Our starting design is a 71-residue helical minibinder that rests its second and third helices against a cupin domain-containing protein from Pseudomonadota, annotated as an (S)-ureidoglycine aminohydrolase.

Here is the target, which may be one domain of that protein: MQTISFSNPPASQTQRRLADLPDRVVEGDPNHVTEIQYESPDKSLLAGSWTSTPGKWHAFTERDEFCFIVYGHCRLISDTGESNTYKGGDAFLIPNGFKGYWEVLEETRKHFVIRQY

And here is the starting binder: QEEEEEFDEDDEEIARELEELAQQFREALEQGRLTIAMAREYRRAYKRYQKRFKPSEELSDIFVQAVLLLQ

Predicted starting complex, target first:
Amino acid sequence: MQTISFSNPPASQTQRRLADLPDRVVEGDPNHVTEIQYESPDKSLLAGSWTSTPGKWHAFTERDEFCFIVYGHCRLISDTGESNTYKGGDAFLIPNGFKGYWEVLEETRKHFVIRQY
Amino acid sequence: QEEEEEFDEDDEEIARELEELAQQFREALEQGRLTIAMAREYRRAYKRYQKRFKPSEELSDIFVQAVLLLQ
């Protein structure tokens, strides 16, 4: 058994234009490219990378998500109005129960680990 | 043996729900009409299903897509 590098070729890759989802986008025309590096057998843990173009969209959660920002400039804005800004080199966790928005100010790439409930 | 049959009633409903939601998800994907609500419903139904059954590759792939859609 070996460690899994986020530099490895992804097992899968998908693209999604958020405007294709009803009522998701608040501002801009964000496009997500998502790469998966690891899926636990029961899919309760997913790890990979994601790249987003600028925009703002409704953030939903029923999971914990660890994020490490590889490059870019983004914000997590809660429904209560609290805002936190992140750039390349920053790491943060979006806890289960968070409600608010992602805002991407410049093309942003993250590594993520998602834990499902 | 009779306990298995009572268990089967709940299992039958859980399986039917996920199969219906998977079909809806596939259709919406092909038509470009996926919604966040569909992703959330599928994710929740999948979690109930996998506690009782081993999901097929197809059902598991939809689950991963639903989870990633919520990012």
């Amino acid at each position: 058994m070996q460690t899994i590098s986020f530099s490895n070729p992804p097992a899968s890759q998908t693209q999604r234009r958020l405007a294709d989802l009803p009522d998701r986008v608040v501002e801009g025309d964000p496009n997500h490219v998502t790469e998966i590096q690891y899926e636990s057998p029961d899919k309760s843990l997913l790890a990979g990378s994601w790249t987003s173009t600028p925009g703002k969209w409704h953030a939903f959660t029923e999971r914990d998500e660890f994020c490490f920002i590889v490059y870019g400039h983004c914000r997590l804005i809660s429904d209560t109005g609290e805002s936190n800004t992140y750039k390349g080199g920053d790491a943060f966790l979006i806890p289960n129960g968070f409600k608010g928005y992602w805002e991407v100010l410049e093309e942003t790439r993250k590594h993520f680990v998602i834990r499902q409930y | 043996q009779e306990e298995e049959e009572e268990f089967d009633e709940d299992d039958e409903e859980i399986a039917r729900e996920l199969e219906e939601l998977a079909q809806q998800f596939r259709e919406a994907l092909e038509q470009g009409r996926l919604t966040i609500a569909m992703a959330r419903e599928y994710r929740r139904a999948y979690k109930r299903y996998q506690k009782r059954f081993k999901p097929s590759e197809e059902l598991s792939d939809i689950f991963v897509q639903a989870v990633l859609l919520l990012q």

From the binder's second helix, Arg40 and Arg43 form salt bridges with target Glu62. Along its third, Val64, Val67 and Leu68 cover a nonpolar patch that includes target Leu46, Phe112 and Ile114, and its terminal Gln71 hydrogen-bonds to target Glu65. All structures and binding effects here are model predictions, so experiments might show something different.

## Variant 1: position 32

Swapping in p.Gly32Lys is predicted to make a stronger binder. The glycine in this binder loop only grazes target Asp20, whereas lysine lies against it and forms a salt bridge. That pairing probably outweighs the contacts lost elsewhere, and Lys32 joins the working design.

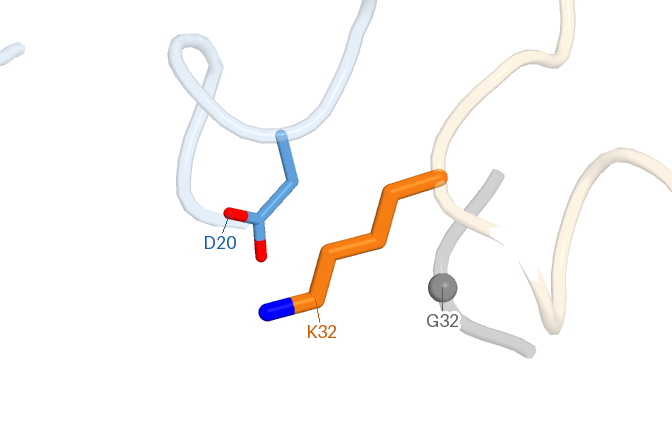
Here is p.Gly32Lys beside target Asp20, with the old side chain gray, the new one orange and the target blue. Throughout, dashed lines are the polar contacts of just the one model drawn; the text goes by what most predictions agree on, which may be fewer bonds.

## Variant 2: positions 34 and 65

With p.Leu34Ala and p.Gln65Glu in place, predicted binding falls. Loop position 34 hardly meets the target with either side chain. On the third helix, Glu65 gains a salt bridge to target Arg16, but binder Leu68 slips off target Phe112. We cannot separate the two substitutions, and neither is kept.

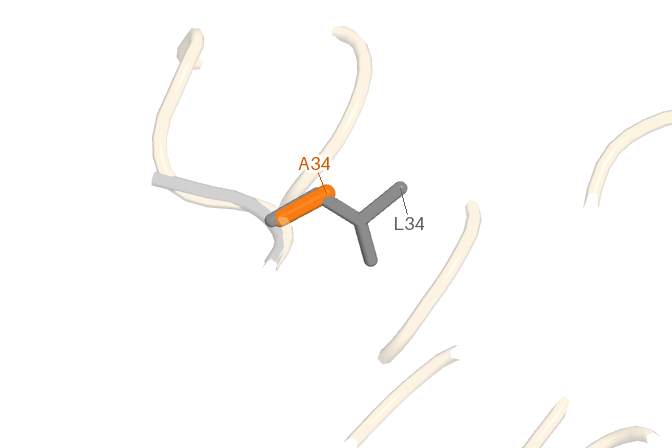
This is p.Leu34Ala, with no target residue near enough to draw.

## Variant 3: positions 46 and 70

For p.Tyr46Leu with p.Leu70Val, the computed verdict is strongly unfavorable. Position 46, on the second helix, loses its faint contact with target Lys43. Val70 gains a backbone hydrogen bond to target Arg63, while binder Val67 leaves target Ile114. These modest shifts do not readily explain so large a drop.

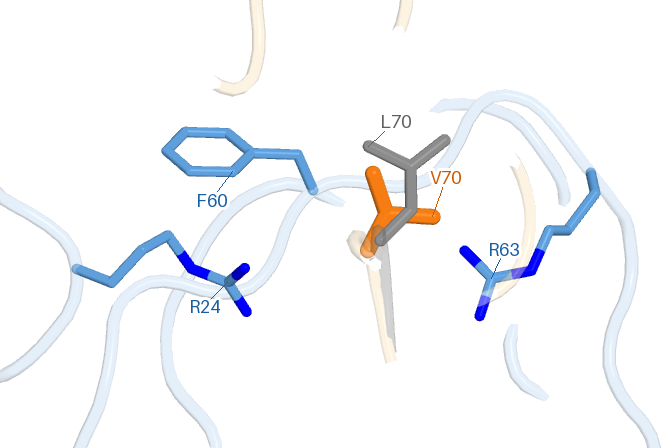
We see p.Leu70Val among target Arg24, Phe60 and Arg63.

## Variant 4: positions 29 and 67

Together, p.Leu29Tyr and p.Val67Leu are predicted to weaken binding. Position 29, on the first helix, merely brushes target Arg16 either way. Leu67 still meets target Leu46 and Gln116, but lacks valine's packing against Ile114 and backbone hydrogen bond to Arg63. Compact valine may fit this patch better, though the tyrosine could share the blame.

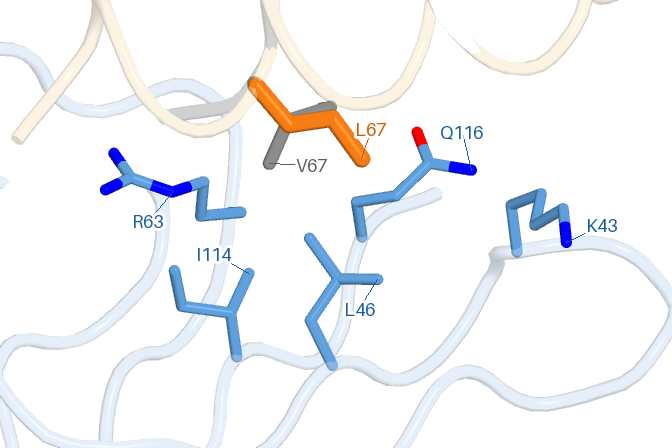
Target Leu46, Arg63, Ile114 and Gln116 surround p.Val67Leu.

## Variant 5: positions 34 and 44

Introducing p.Leu34Ala and p.Arg44Gln is expected to leave a much weaker binder. On the second helix, Arg44 has a salt bridge to target Glu62, which glutamine scarcely reaches. Ala34 stays peripheral, and binder Leu68 again leaves target Phe112, although other contacts appear. Losing hold of Glu62 may contribute, but neither substitution is tested alone.

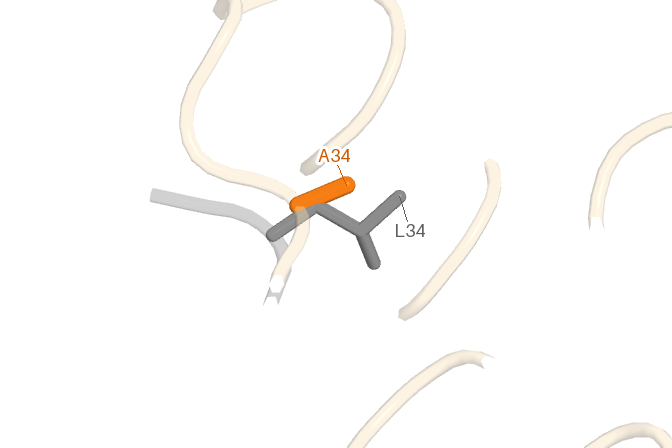
This view shows p.Leu34Ala, without any target residue in drawing range.

## Variant 6: position 69

With p.Leu69Ala in place, modelled binding falls. This third-helix leucine rests against target Arg16 and Leu21. Alanine keeps the backbone hydrogen bond to target Arg24 but gives up that packing, suggesting that the larger nonpolar side chain matters here.

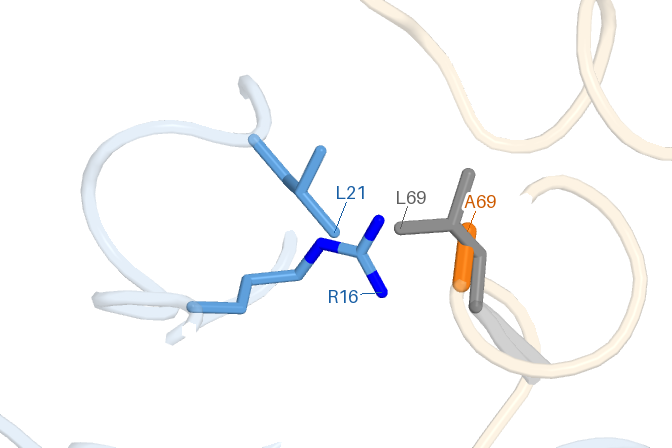
Here p.Leu69Ala appears with target Arg16 and Leu21.

## Variant 7: positions 43 and 63

Looking at p.Arg43Ala with p.Phe63Glu, the predicted verdict is strongly unfavorable. Ala43 still touches target Glu62 but cannot form arginine's salt bridge. Glu63 pairs with target Arg63, at the price of phenylalanine's packing against target Lys43 and Gln116. Binder Lys32 also lets go of target Asp20. The new charge pairs apparently fail to repay these losses, and either substitution could be responsible.

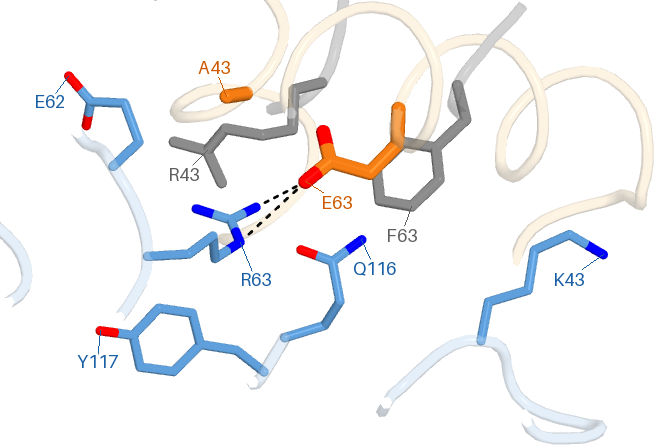
Both p.Arg43Ala and p.Phe63Glu are shown with target Lys43, Glu62, Arg63 and Gln116.

## Variant 8: position 33

In our calculations, p.Arg33Ala leaves binding about unchanged. This loop arginine only skims target Pro22, and alanine is similarly detached, so there seems little to lose. The working design keeps Arg33.

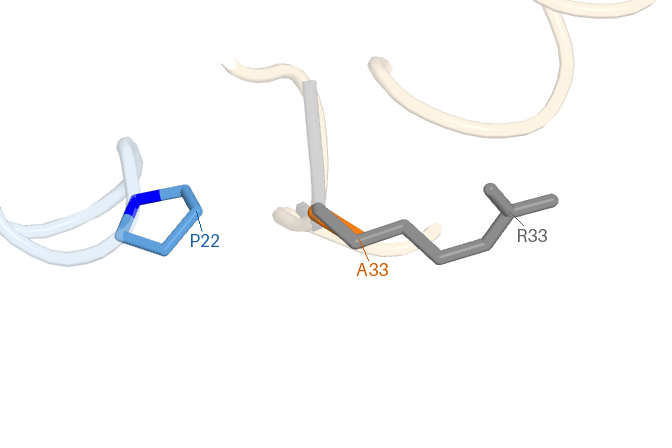
We see p.Arg33Ala near target Pro22.

## Variant 9: position 69

Swapping in p.Leu69Lys is predicted to give a much weaker binder. Lysine preserves leucine's contacts with target Arg16, Leu21 and Arg24, but brings a positive charge close to Arg16. Repulsion is a plausible reason that it fares worse than alanine. Binder Val67 also loses touch with target Ile114.

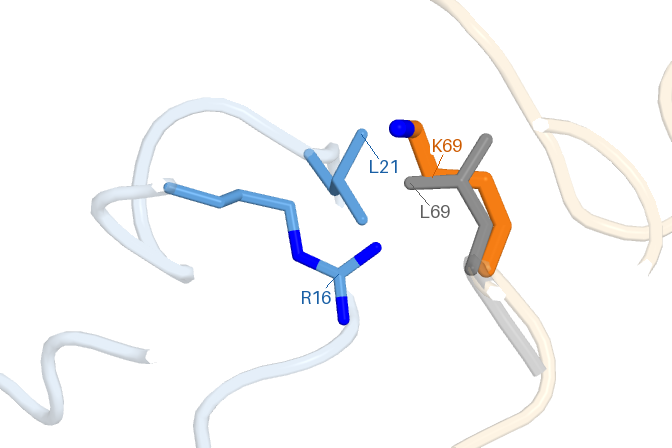
Target Arg16 and Leu21 are drawn beside p.Leu69Lys.

## Variant 10: position 71

With p.Gln71Phe at the binder's tip, computed binding falls. In the working design, glutamine hydrogen-bonds to target Glu65, makes backbone hydrogen bonds with Trp57 and Trp102, and touches Ile114. Phenylalanine trades these for packing against target Arg63 and Trp102 and a backbone bond to Arg24. Despite its aromatic residues, this site seems to prefer a polar partner.

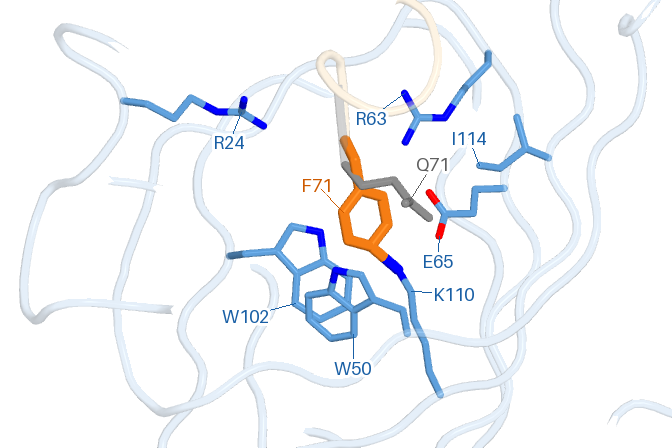
Here is p.Gln71Phe among target residues including Arg63, Glu65, Trp102 and Ile114.

## Variant 11: positions 36 and 70

For p.Ile36Trp with p.Leu70Trp, the modelled verdict is strongly favorable. On the second helix, Ile36 meets target Arg24 and Phe60, while Trp36 spreads across Phe60, Thr61 and Glu62. On the third, Leu70 hardly engages, while Trp70 lies against target Leu21, Arg24 and Phe60 and adds a backbone hydrogen bond to Arg24. The broad rings probably fill space that the smaller side chains leave open, though this variant cannot divide the credit. Both join Lys32 in the working design.

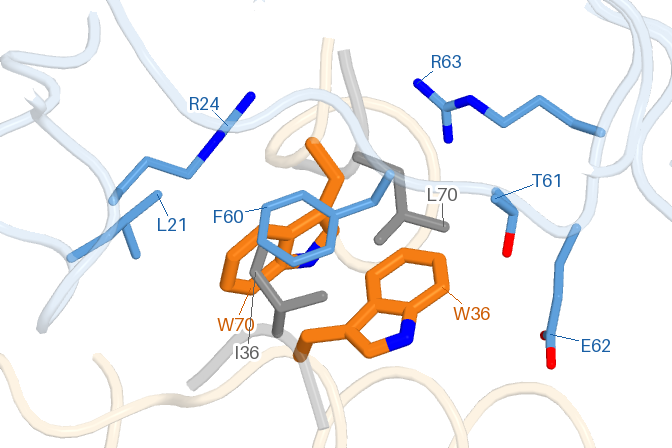
We see p.Ile36Trp and p.Leu70Trp with target Leu21, Arg24, Phe60, Thr61 and Glu62.

## Variant 12: position 70

The reversal p.Trp70Leu is predicted to weaken binding. Leucine again makes only glancing contact with target Arg24, Phe60 and Arg63, and binder Trp36 loses target Thr61. This isolates a contribution from Trp70, probably through its own packing and perhaps by steadying Trp36. Trp70 stays.

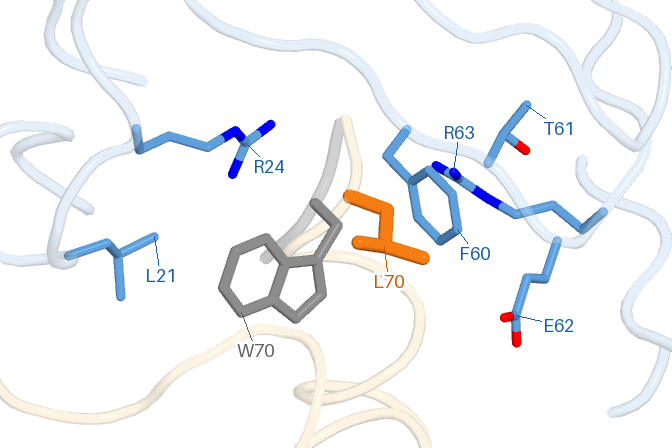
This is p.Trp70Leu, with target Leu21, Arg24, Phe60 and Arg63 nearby.

## Variant 13: position 33

Introducing p.Arg33Lys is expected to leave a roughly equally good binder. Both side chains just brush target Pro22. Binder Lys47 loses its contacts with target Tyr117 at no evident cost. Position 33 again looks tolerant, and arginine remains.

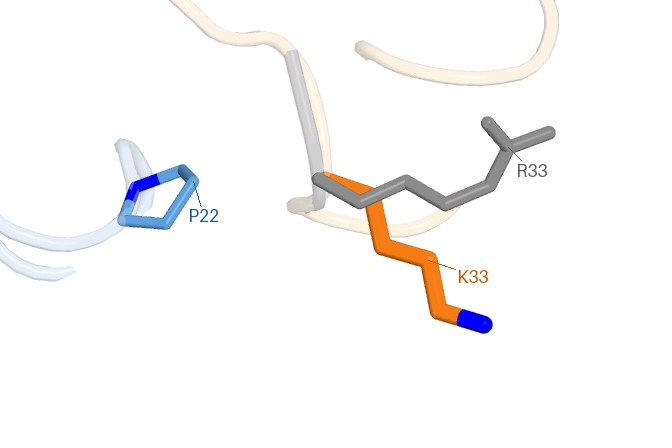
Target Pro22 is shown alongside p.Arg33Lys.

## Variant 14: positions 67 and 69

With p.Val67Trp and p.Leu69Asp in place, predicted binding falls sharply. Trp67 reaches target Glu62 and hydrogen-bonds to Gln116, but loses valine's contact with Ile114 and backbone bond to Arg63. Asp69 adds a salt bridge to target Arg16. Meanwhile, binder Leu68 parts from target Leu46, and binder Gln71 from target Glu65. The bulky ring may displace the helix, or charge may suit position 69 poorly, and we cannot tell which.

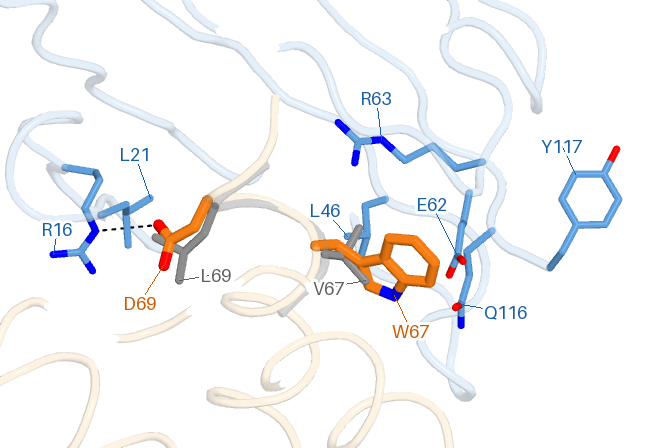
Here p.Val67Trp and p.Leu69Asp appear with target Arg16, Leu46, Glu62, Arg63 and Gln116.

## Variant 15: position 44

Looking at p.Arg44His, the computed verdict is about neutral. Histidine replaces the salt bridge to target Glu62 with a hydrogen bond. A polar link may therefore be enough, something the glutamine in variant 5 does not provide. The working design retains Arg44.

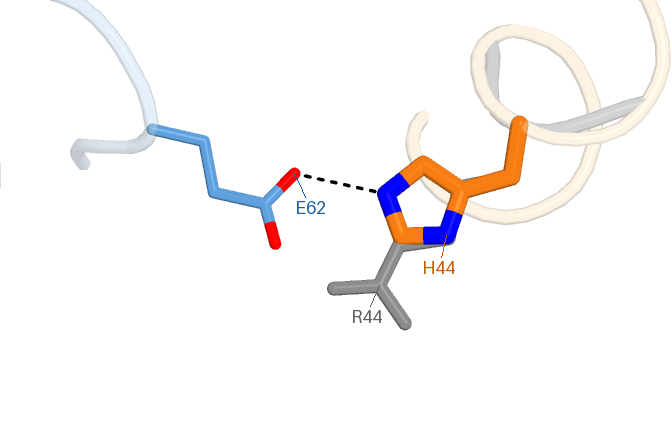
We see p.Arg44His next to target Glu62.

## Variant 16: position 47

In our calculations, p.Lys47Glu weakens binding. From the second helix, lysine lies against target Tyr117 and hydrogen-bonds to the backbone of Gln116 and Tyr117. Glutamate cannot donate those bonds and only grazes Gln116. Since variants 13 and 15 shed the Tyr117 contacts without clear cost, the lost Gln116 bond or the reversed charge is the likelier cause. Lys47 stays.

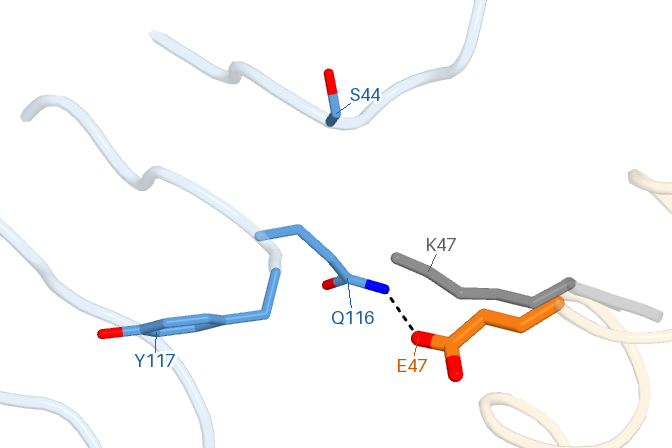
This is p.Lys47Glu with target Ser44, Gln116 and Tyr117.

## What this target wants

The best design overall carries p.Gly32Lys, p.Ile36Trp and p.Leu70Trp. It is predicted to bind far better than the starting design, with a confidently modelled interface.

Here is its sequence: QEEEEEFDEDDEEIARELEELAQQFREALEQKRLTWAMAREYRRAYKRYQKRFKPSEELSDIFVQAVLLWQ

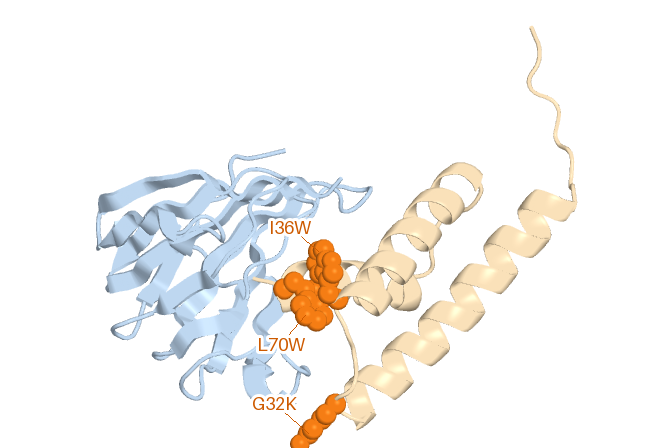
The whole final complex shows the target in pale blue, the binder in pale orange and the side chains that differ from the start as orange spheres.

The predictions favor large aromatic side chains around target Phe60: tryptophan at binder positions 36 and 70, with separate evidence only for Trp70. Beside them, the binder's Phe63, Val64, Val67, Leu68 and Leu69 supply a nonpolar face, ending in a polar Gln71 that reaches target Glu65.

Around that core, they favor complementary charges and hydrogen-bond donors. Binder Lys32 pairs with target Asp20, binder Arg40, Arg43 and Arg44 gather at target Glu62, and binder Lys47 meets the end of the target chain. Histidine serves about as well at position 44, and position 33 accepts alanine or lysine.

They argue against shrinking binder Leu69 or making it positive beside target Arg16, and against phenylalanine at 71 or glutamate at 47. Enlarging Val67 also looks risky, though that evidence comes only from paired substitutions. Finally, a new salt bridge is no guarantee of better predicted binding, so always check which packing and hydrogen bonds disappear when it forms.